Target: ribonuclease HII from a Gammaproteobacteria bacterium.

Target sequence: MEKKYTIVGIDEAGRGPLAGPVVAASVVIDEKYLPKEINDSKKVSEKNRNFLYEIIIKKASQYGVGIVYPRQIDEINIHNATLEAMKISYNNIDFENCRVYIDGLFKPSIKSKESFAIKHGDRLIPIISAASIIAKVTRDKIMLEIDKEFPQYNFKKHKGYPTKQHVEMINKYGICKYHRKSFKPIKLL

Starting minibinder sequence: SPPAMSIENGELILSHLALFLLKDLLAADDLSPIAAALHAKSANALKVEAKRESKNKVTINAILADKDGKEYKVKVVGTKNDDGSYLVDADAKQ

Folding the sequences together gives this model.
């Protein structure tokens, strides 16, 4: 029972937005570098999340990011796009004998010694919480760049989520190339 | 919504310990020693039981107490999937 595994955490961000990519992250990091409050990542302020992101990036042995944009999301749906993003993020992990902890109910198509899909894993498992932070901060940075190209939608504020403001701006200006055409309010246009 | 941090801390600790022991739980003929070990490692656990639902599925039921002595139930279900991966589902109720 004393097998030596490399522990990998995997999570995504951005399944719900009407615009922008879904982003997944895979991370290998010693849990001693992770603060206790990391498990409460969705209640952490943007400033604290960015601070934790910097620590995680600096201390990780390896990490990877997978990004799937709206065109592919529309082609394969959000469920499969999320799994694809997770698979892409894992490609940057080159350790052998990985034990992988994945947020959610489904395992991506990855090669590992052992895999655990953990419902609400970002709340329960610190290394999944670390992956969640990488994915969220990376996605938020992408949405800020998209906001510069298409400022009329105010992506910097709502990050593409279906807020009242975002839907109103879609009705006023139409969609842009970063909108997910297959998602319900847009699909019905 | 789930209550305060004390419930989340207890659910987190028990779920984390059950995850580390999931392979042992799924392989064991007798779950009682593993359930006892989970109880001993869970400082606020009042009761921990393990039950085999099937060859590939085990359930852990626990009663925890928060710092005020209020009791709540934690249920952890671990499943070994056909592809050899594992699924873990944890939930807490008062």
């Amino acid at each position: 029972m004393e097998k030596k595994y490399t522990i990998v955490g995997i999570d995504e961000a951005g399944r719900g937005p009407l615009a922008g990519p879904v982003v997944a992250a895979s991370v290998v990091i010693d849990e001693k570098y992770l603060p206790k409050e990391i498990n409460d990542s969705k209640k952490v302020s943007e400033k604290n999340r960015n601070f934790l992101y910097e620590i995680i990036i600096k201390k990780a042995s390896q990490y990877g990011v997978g990004i799937v944009y709206p065109r592919q999301i529309d082609e394969i749906n959000i469920h499969n796009a999320t799994l694809e993003a997770m698979k892409i993020s894992y490609n940057n992990i080159d350790f052998e004998n990985c034990r992988v902890y994945i947020d959610g109910l489904f395992k991506p198509s990855i090669k590992s010694k052992e895999s655990f899909a953990i419902k609400h894993g970002d709340r329960l498992i610190p290394i999944i919480s670390a992956a969640s932070i990488i994915a969220k901060v990376t996605r938020d940075k992408i949405m800020l760049e998209i906001d510069k190209e298409f400022p009329q939608y105010n992506f910097k504020k709502h990050k593409g989520y279906p807020t009242k403001q975002h839907v109103e701006m879609i009705n006023k200006y139409g969609i842009c190339k970063y909108h997910r055409k297959s998602f319900k309010p847009i699909k019905l246009l | 919504s789930p209550p305060a941090m004390s419930i989340e801390n207890g659910e987190l600790i028990l779920s984390h310990l059950a995850l580390f022991l999931l392979k042992d739980l799924l392989a064991a003929d007798d779950l009682s020693p593993i359930a006892a070990a989970l109880h001993a490692k869970s400082a606020n656990a009042l009761k921990v039981e393990a039950k085999r639902e099937s060859k590939n599925k085990v359930t852990i039921n626990a009663i925890l107490a928060d710092k005020d002595g209020k009791e709540y139930k934690v249920k952890v279900v671990g499943t070994k999937n056909d592809d050899g991966s594992y699924l873990v589902d944890a939930d807490a109720k008062q």

Every structure and every effect on binding described here comes from a prediction model, so each is presumably a sensible guess, and none is a measurement.

## Round 1: L22R

The binder's L22, in helix 1, only grazes the target's F116. What happens when L22R puts a positive charge there?

Result: The variant is predicted to bind more weakly than the starting design, which remains the reference, the design that each mutation is made on and compared with. The variant has no reliable pose, so its contacts are unknown. A charge may be a poor substitute for leucine beside this hydrophobic ring.

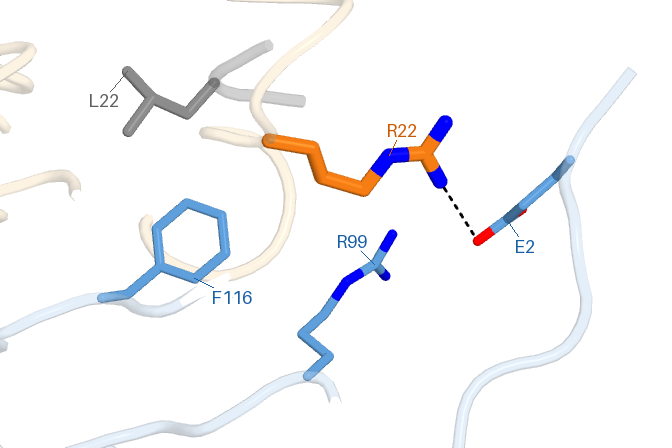
L22R near target residues E2, R99 and F116, with the old side chain in gray, the new one in orange and the target's residues in blue. Here and below, any dashes link polar atoms that lie close in one sampled model; the discussion ignores those that don't recur across predictions.

## Round 2: L22P

How does proline fare in place of the same leucine, with its faint contact to target F116?

Result: With L22P the modelled interface deteriorates sharply, and again the binder cannot be placed with confidence. Proline lacks the backbone NH that a helix uses for hydrogen bonding, so it probably distorts helix 1.

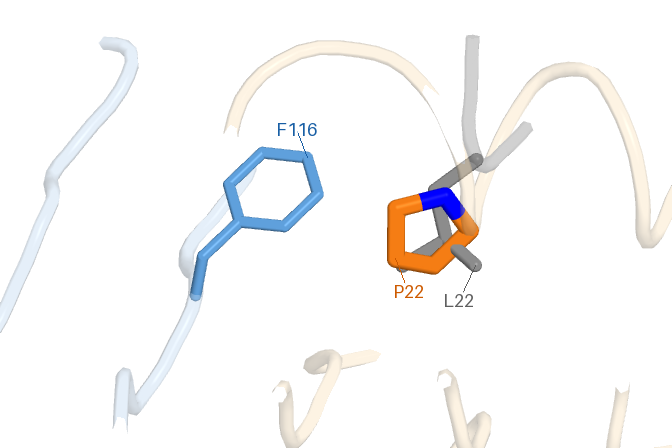
L22P beside the target's F116.

## Round 3: E11D + D89S

Binder E11, in strand 2, forms a salt bridge with target R123. Binder D89, in strand 6, lies against target K119 and pairs with its charge. What does E11D + D89S do?

Result: Predicted binding weakens, and neither mutation is kept. The pose is uncertain. Shortening one acid and removing the other could disturb both salt bridges, but the two effects cannot be separated here.

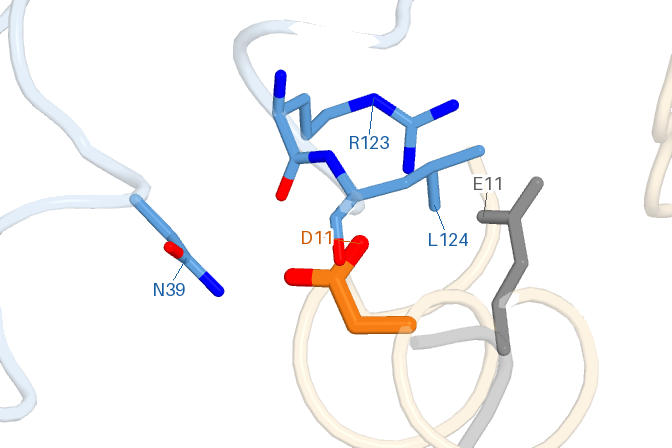
E11D with target N39, R123 and L124, the variant overlaid on the earlier design's pose.

## Round 4: D89G

Suppose D89G alone removes the side chain that pairs with target K119. How does the complex respond?

Result: It is predicted to bind much more tightly, and the variant becomes the reference. G89 hardly reaches K119, but the pose shifts: binder I13 now rests against target N39 and P126, and binder L14 makes a backbone-to-backbone hydrogen bond with target L124. The gain probably comes from this new seating rather than from any contact of the glycine itself.

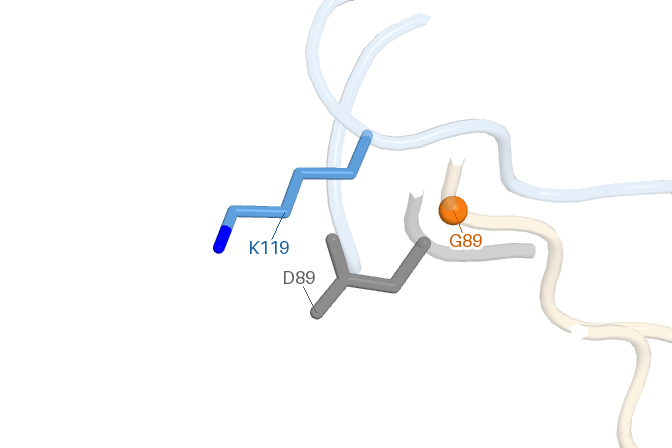
D89G next to the target's K119.

## Round 5: L12Y

In strand 2, binder L12 sits against target L124, leucine on leucine. What if L12Y supplies an aromatic ring?

Result: Far weaker binding is predicted, with no dependable pose, so L12 stays. Tyrosine, larger and tipped with a hydroxyl, may not fit where leucine does.

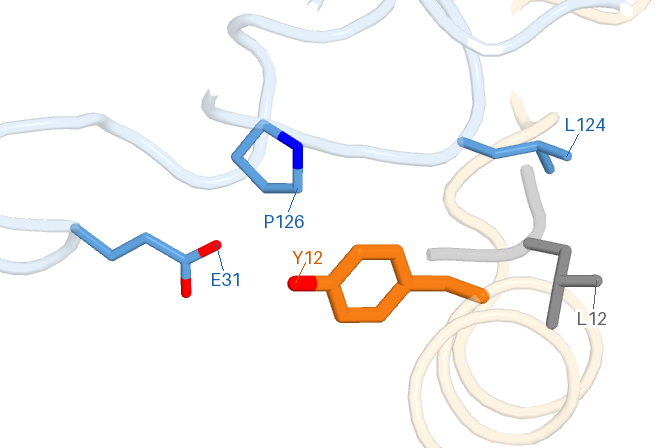
L12Y among target residues E31, L124 and P126.

## Round 6: E11D

In the current reference, binder E11 merely brushes target N39. What follows from E11D alone, which keeps the charge and shortens the side chain by one carbon?

Result: The modelled interface deteriorates greatly, and the mutation is dropped. No convincing pose emerges, and the faint contact of E11 does not explain so large a loss.

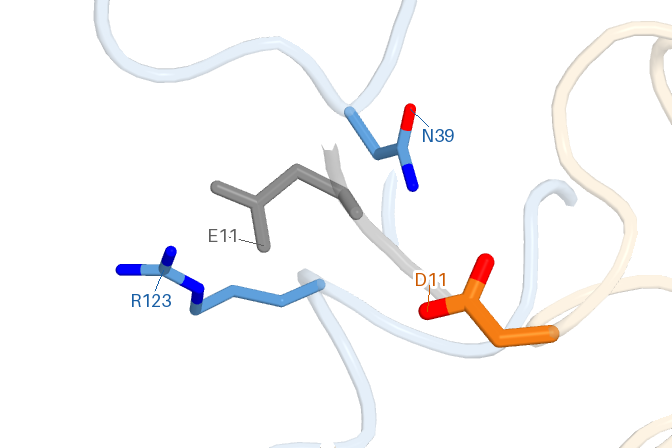
E11D near target N39 and R123, with the variant superimposed on the earlier design's pose.

## Round 7: F20E

The ring of binder F20, in helix 1, leans on target R99. How does an acid compare, in F20E?

Result: The modelled interface improves, and F20E joins D89G in the reference. E20 forms a salt bridge with R99, although it also comes near the like charge of target E114. Pairing with the arginine apparently outweighs both that repulsion and the loss of the ring.

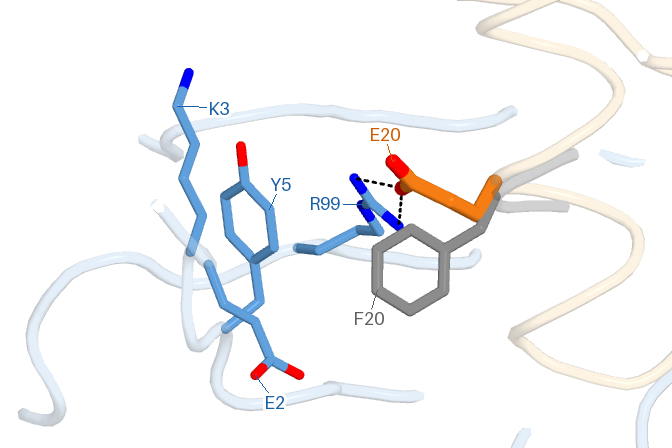
F20E with the target's E2, K3, Y5 and R99.

## Round 8: I13T

Binder I13, in strand 2, rests on target P126. What comes of I13T, which keeps a branched side chain but makes it smaller and polar?

Result: Predicted binding is essentially unchanged, and the reference keeps I13. T13 holds the P126 contact and hydrogen bonds to target N39, as does the backbone of binder L12. Meanwhile binder E11 approaches the like charge of target D40, so gains and costs may cancel.

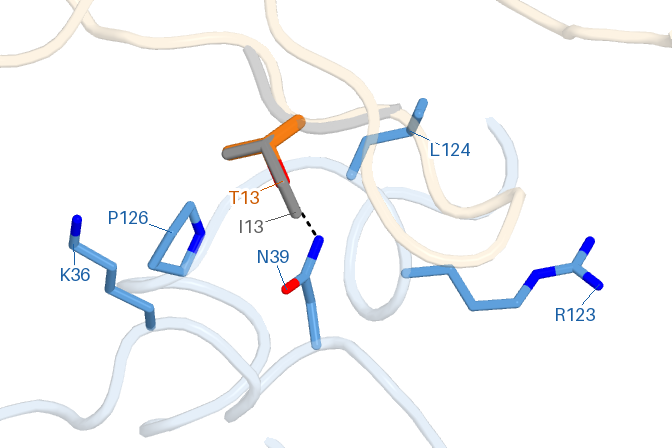
I13T amid target K36, N39, R123, L124 and P126.

## Round 9: H16V

Binder H16, in helix 1, makes only glancing contact with target R99 and Y101. Where does H16V, with its compact hydrophobic side chain, lead?

Result: The variant is predicted to bind more weakly and is set aside. V16 nestles against target I7, E31 and Y101 and gains a backbone hydrogen bond to E31, but binder L19 loses its packing against target F116. New contacts at one position may have cost a more valuable one a helical turn away.

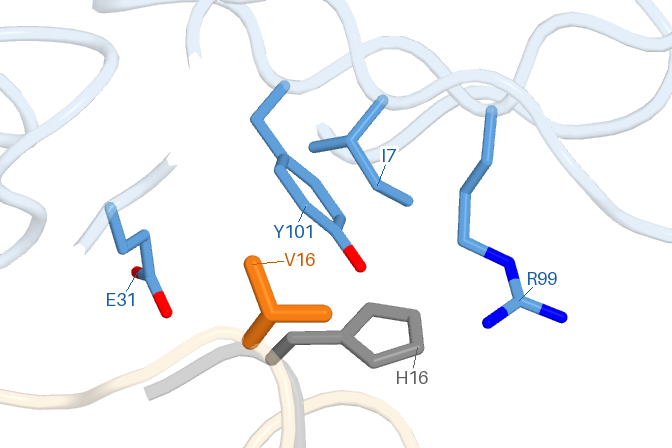
H16V alongside target I7, E31, R99 and Y101.

## Round 10: L12I + I13A

Binder L12 contacts target L124, and its neighbor I13 contacts target P126. What happens when L12I + I13A reshapes the first and trims the second?

Result: The modelled interface deteriorates, so the reference stands. I12 only skims target R123 and L124, and A13 only skims target N39 and L124. Binder N9 gains a contact with target D40, which seems too little to offset the looser packing of strand 2. Neither mutation can be blamed individually.

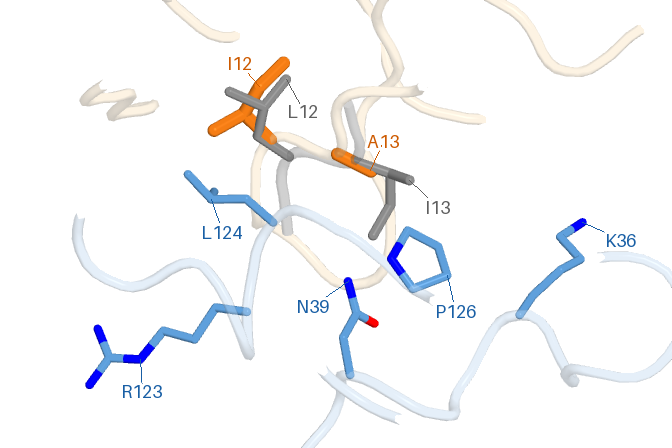
L12I + I13A with target K36, N39, R123, L124 and P126.

## Round 11: Y86W

Binder Y86, in strand 6, hydrogen bonds through its backbone to the backbone of target S115 and A117, and lies against target F116. How does the larger ring of Y86W do?

Result: Weaker binding is predicted, and tyrosine stays. W86 keeps the same hydrogen bonds and the same packing partner, so the contacts leave the loss unexplained.

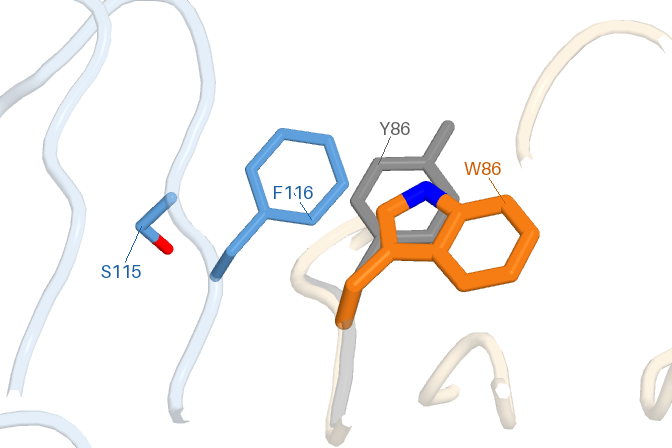
Y86W beside target S115 and F116.

## Round 12: E11D

Binder E11 still makes just a light contact with target N39, but the reference now carries F20E. What does E11D do in this setting?

Result: The modelled interface is about as good as before, and the mutation is not adopted. D11 sits near the like charge of target D40. The contacts do not account for the contrast with round 6, which warns against assuming that a predicted effect transfers between even closely related designs.

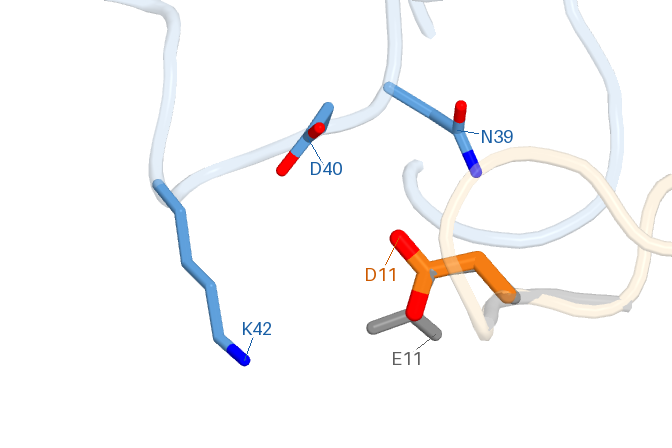
E11D near the target's N39, D40 and K42.

## Round 13: E8D + L87Q

Binder E8, in strand 1, forms a salt bridge with target K36, while binder L87, in strand 6, fits against target L105 and A117. What is the effect of E8D + L87Q?

Result: This variant is predicted to bind more weakly and is discarded. D8 scarcely reaches K36, and Q87 trades the hydrophobic packing for a hydrogen bond to the backbone of L105. The lost salt bridge, the lost packing or both could be responsible.

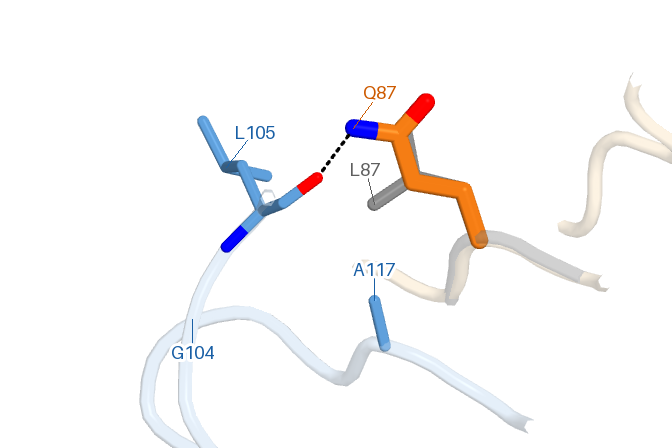
L87Q with target G104, L105 and A117.

## Round 14: I13T + G89D

Binder I13 lies on target P126, and binder G89 is only just in contact with target K119. What happens when I13T + G89D combines the threonine with the original aspartate?

Result: Tighter binding is predicted, and both mutations enter the reference. T13 hydrogen bonds to target N39 and stays on P126, while D89 recovers its packing and salt bridge with K119. Binder E11 again comes close to target D40.

Since I13T alone makes little difference to the same reference in round 8, the aspartate appears to supply the gain, at least alongside T13. Yet removing it helps in round 4. One reading is that the benefit then lies in the shifted pose, whereas this sequence can hold both the contact with P126 and the salt bridge.

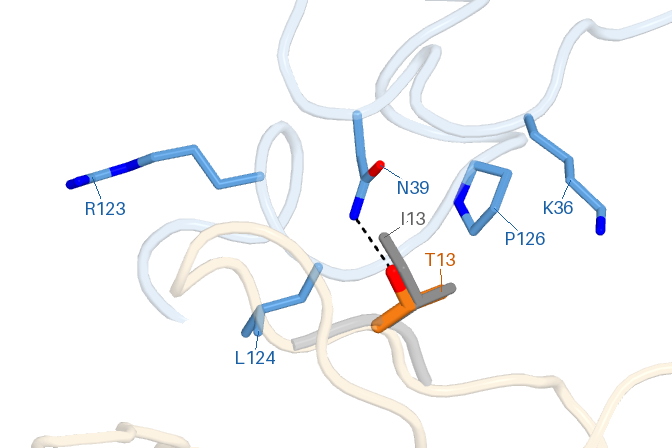
I13T surrounded by target K36, N39, R123, L124 and P126.

## Round 15: N9R

Binder N9 sits in a loop and lightly touches target E37. What does N9R, a long positive side chain near that acid, bring?

Result: The modelled interface deteriorates severely, and N9 is retained. R9 finds no stable partner on the target, and the pose shifts. Binder L19 gains contact with target I118 and binder E11 leaves target D40, but binder T13 loses both target N39 and P126. Unseating this part of strand 2 is a plausible cause.

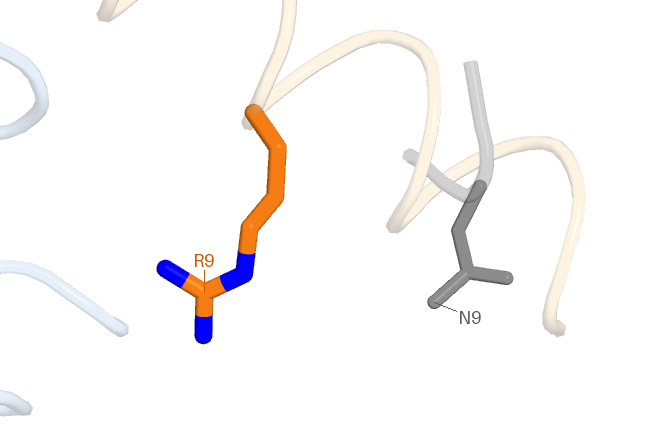
N9R, with the old binder overlaid on the new pose and no target residue near enough to draw.

## Round 16: K23N

Binder K23, in helix 1, lies against target E114 and forms a salt bridge with it, but is also near the positive charge of target R99. How does the neutral side chain of K23N alter the balance?

Result: The design is predicted to bind more weakly, so lysine remains. N23 makes only a hydrogen bond to E114. The salt bridge and packing are probably worth more than relief from the repulsion.

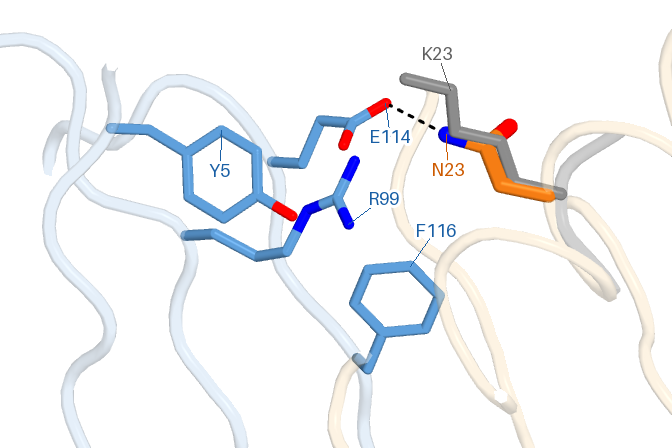
K23N among target Y5, R99, E114 and F116.

## Round 17: V88K

Binder V88, in strand 6, makes backbone-to-backbone hydrogen bonds with target A117 and K119 and rests against target I118. What happens with V88K?

Result: Predicted binding is far weaker, the pose is unreliable, and the mutation is rejected. Valine favors strands and suits a hydrophobic neighbor, so a long, charged lysine may upset both the packing and the backbone pairing.

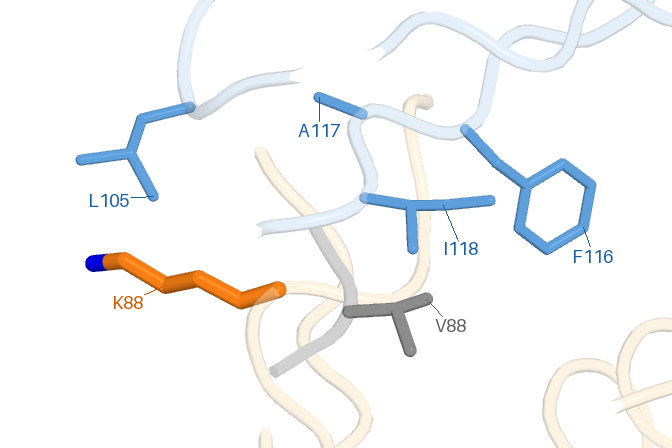
V88K with target L105, F116, A117 and I118, the variant placed on the earlier design's pose.

## What this target wants

The best design is the reference from round 14. It differs from the start by I13T + F20E, with position 89 back at aspartate. It is predicted to bind much more tightly than the starting design, and its interface is modelled with confidence.

Final sequence: SPPAMSIENGELTLSHLALELLKDLLAADDLSPIAAALHAKSANALKVEAKRESKNKVTINAILADKDGKEYKVKVVGTKNDDGSYLVDADAKQ

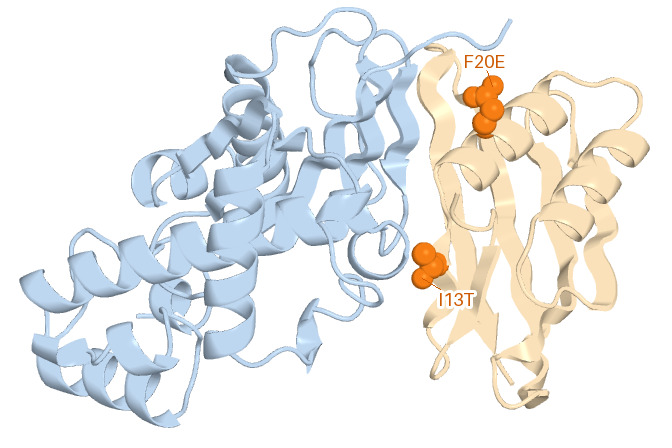
The whole final complex, with the target in pale blue, the binder in pale orange and the side chains that differ from the start as orange spheres.

The predictions favor a binder whose strand 6 pairs with the target's backbone, through binder Y86 and V88 facing target S115, A117 and K119. They prefer tyrosine to tryptophan against target F116, and valine to lysine against target I118. Binder L87 adds hydrophobic packing with target L105 and A117. An acid at binder position 89 can pair with target K119, though its value depends on the rest of the design.

Along helix 1, the predictions favor complementary charges beside a hydrophobic patch. Binder E20 meets target R99, binder K23 meets target E114, and binder L19 covers target Y101 and F116, with binder H16 also against Y101.

In strand 2, they favor leucine at position 12 against target L124, a branched threonine or isoleucine at 13 against target P126, and a backbone hydrogen bond from binder L14 to target L124.

They disfavor proline or arginine at binder position 22, tyrosine at 12, valine at 16 and arginine at 9. More generally, a new contact is no guarantee of a better modelled interface, particularly when existing packing is lost along with it.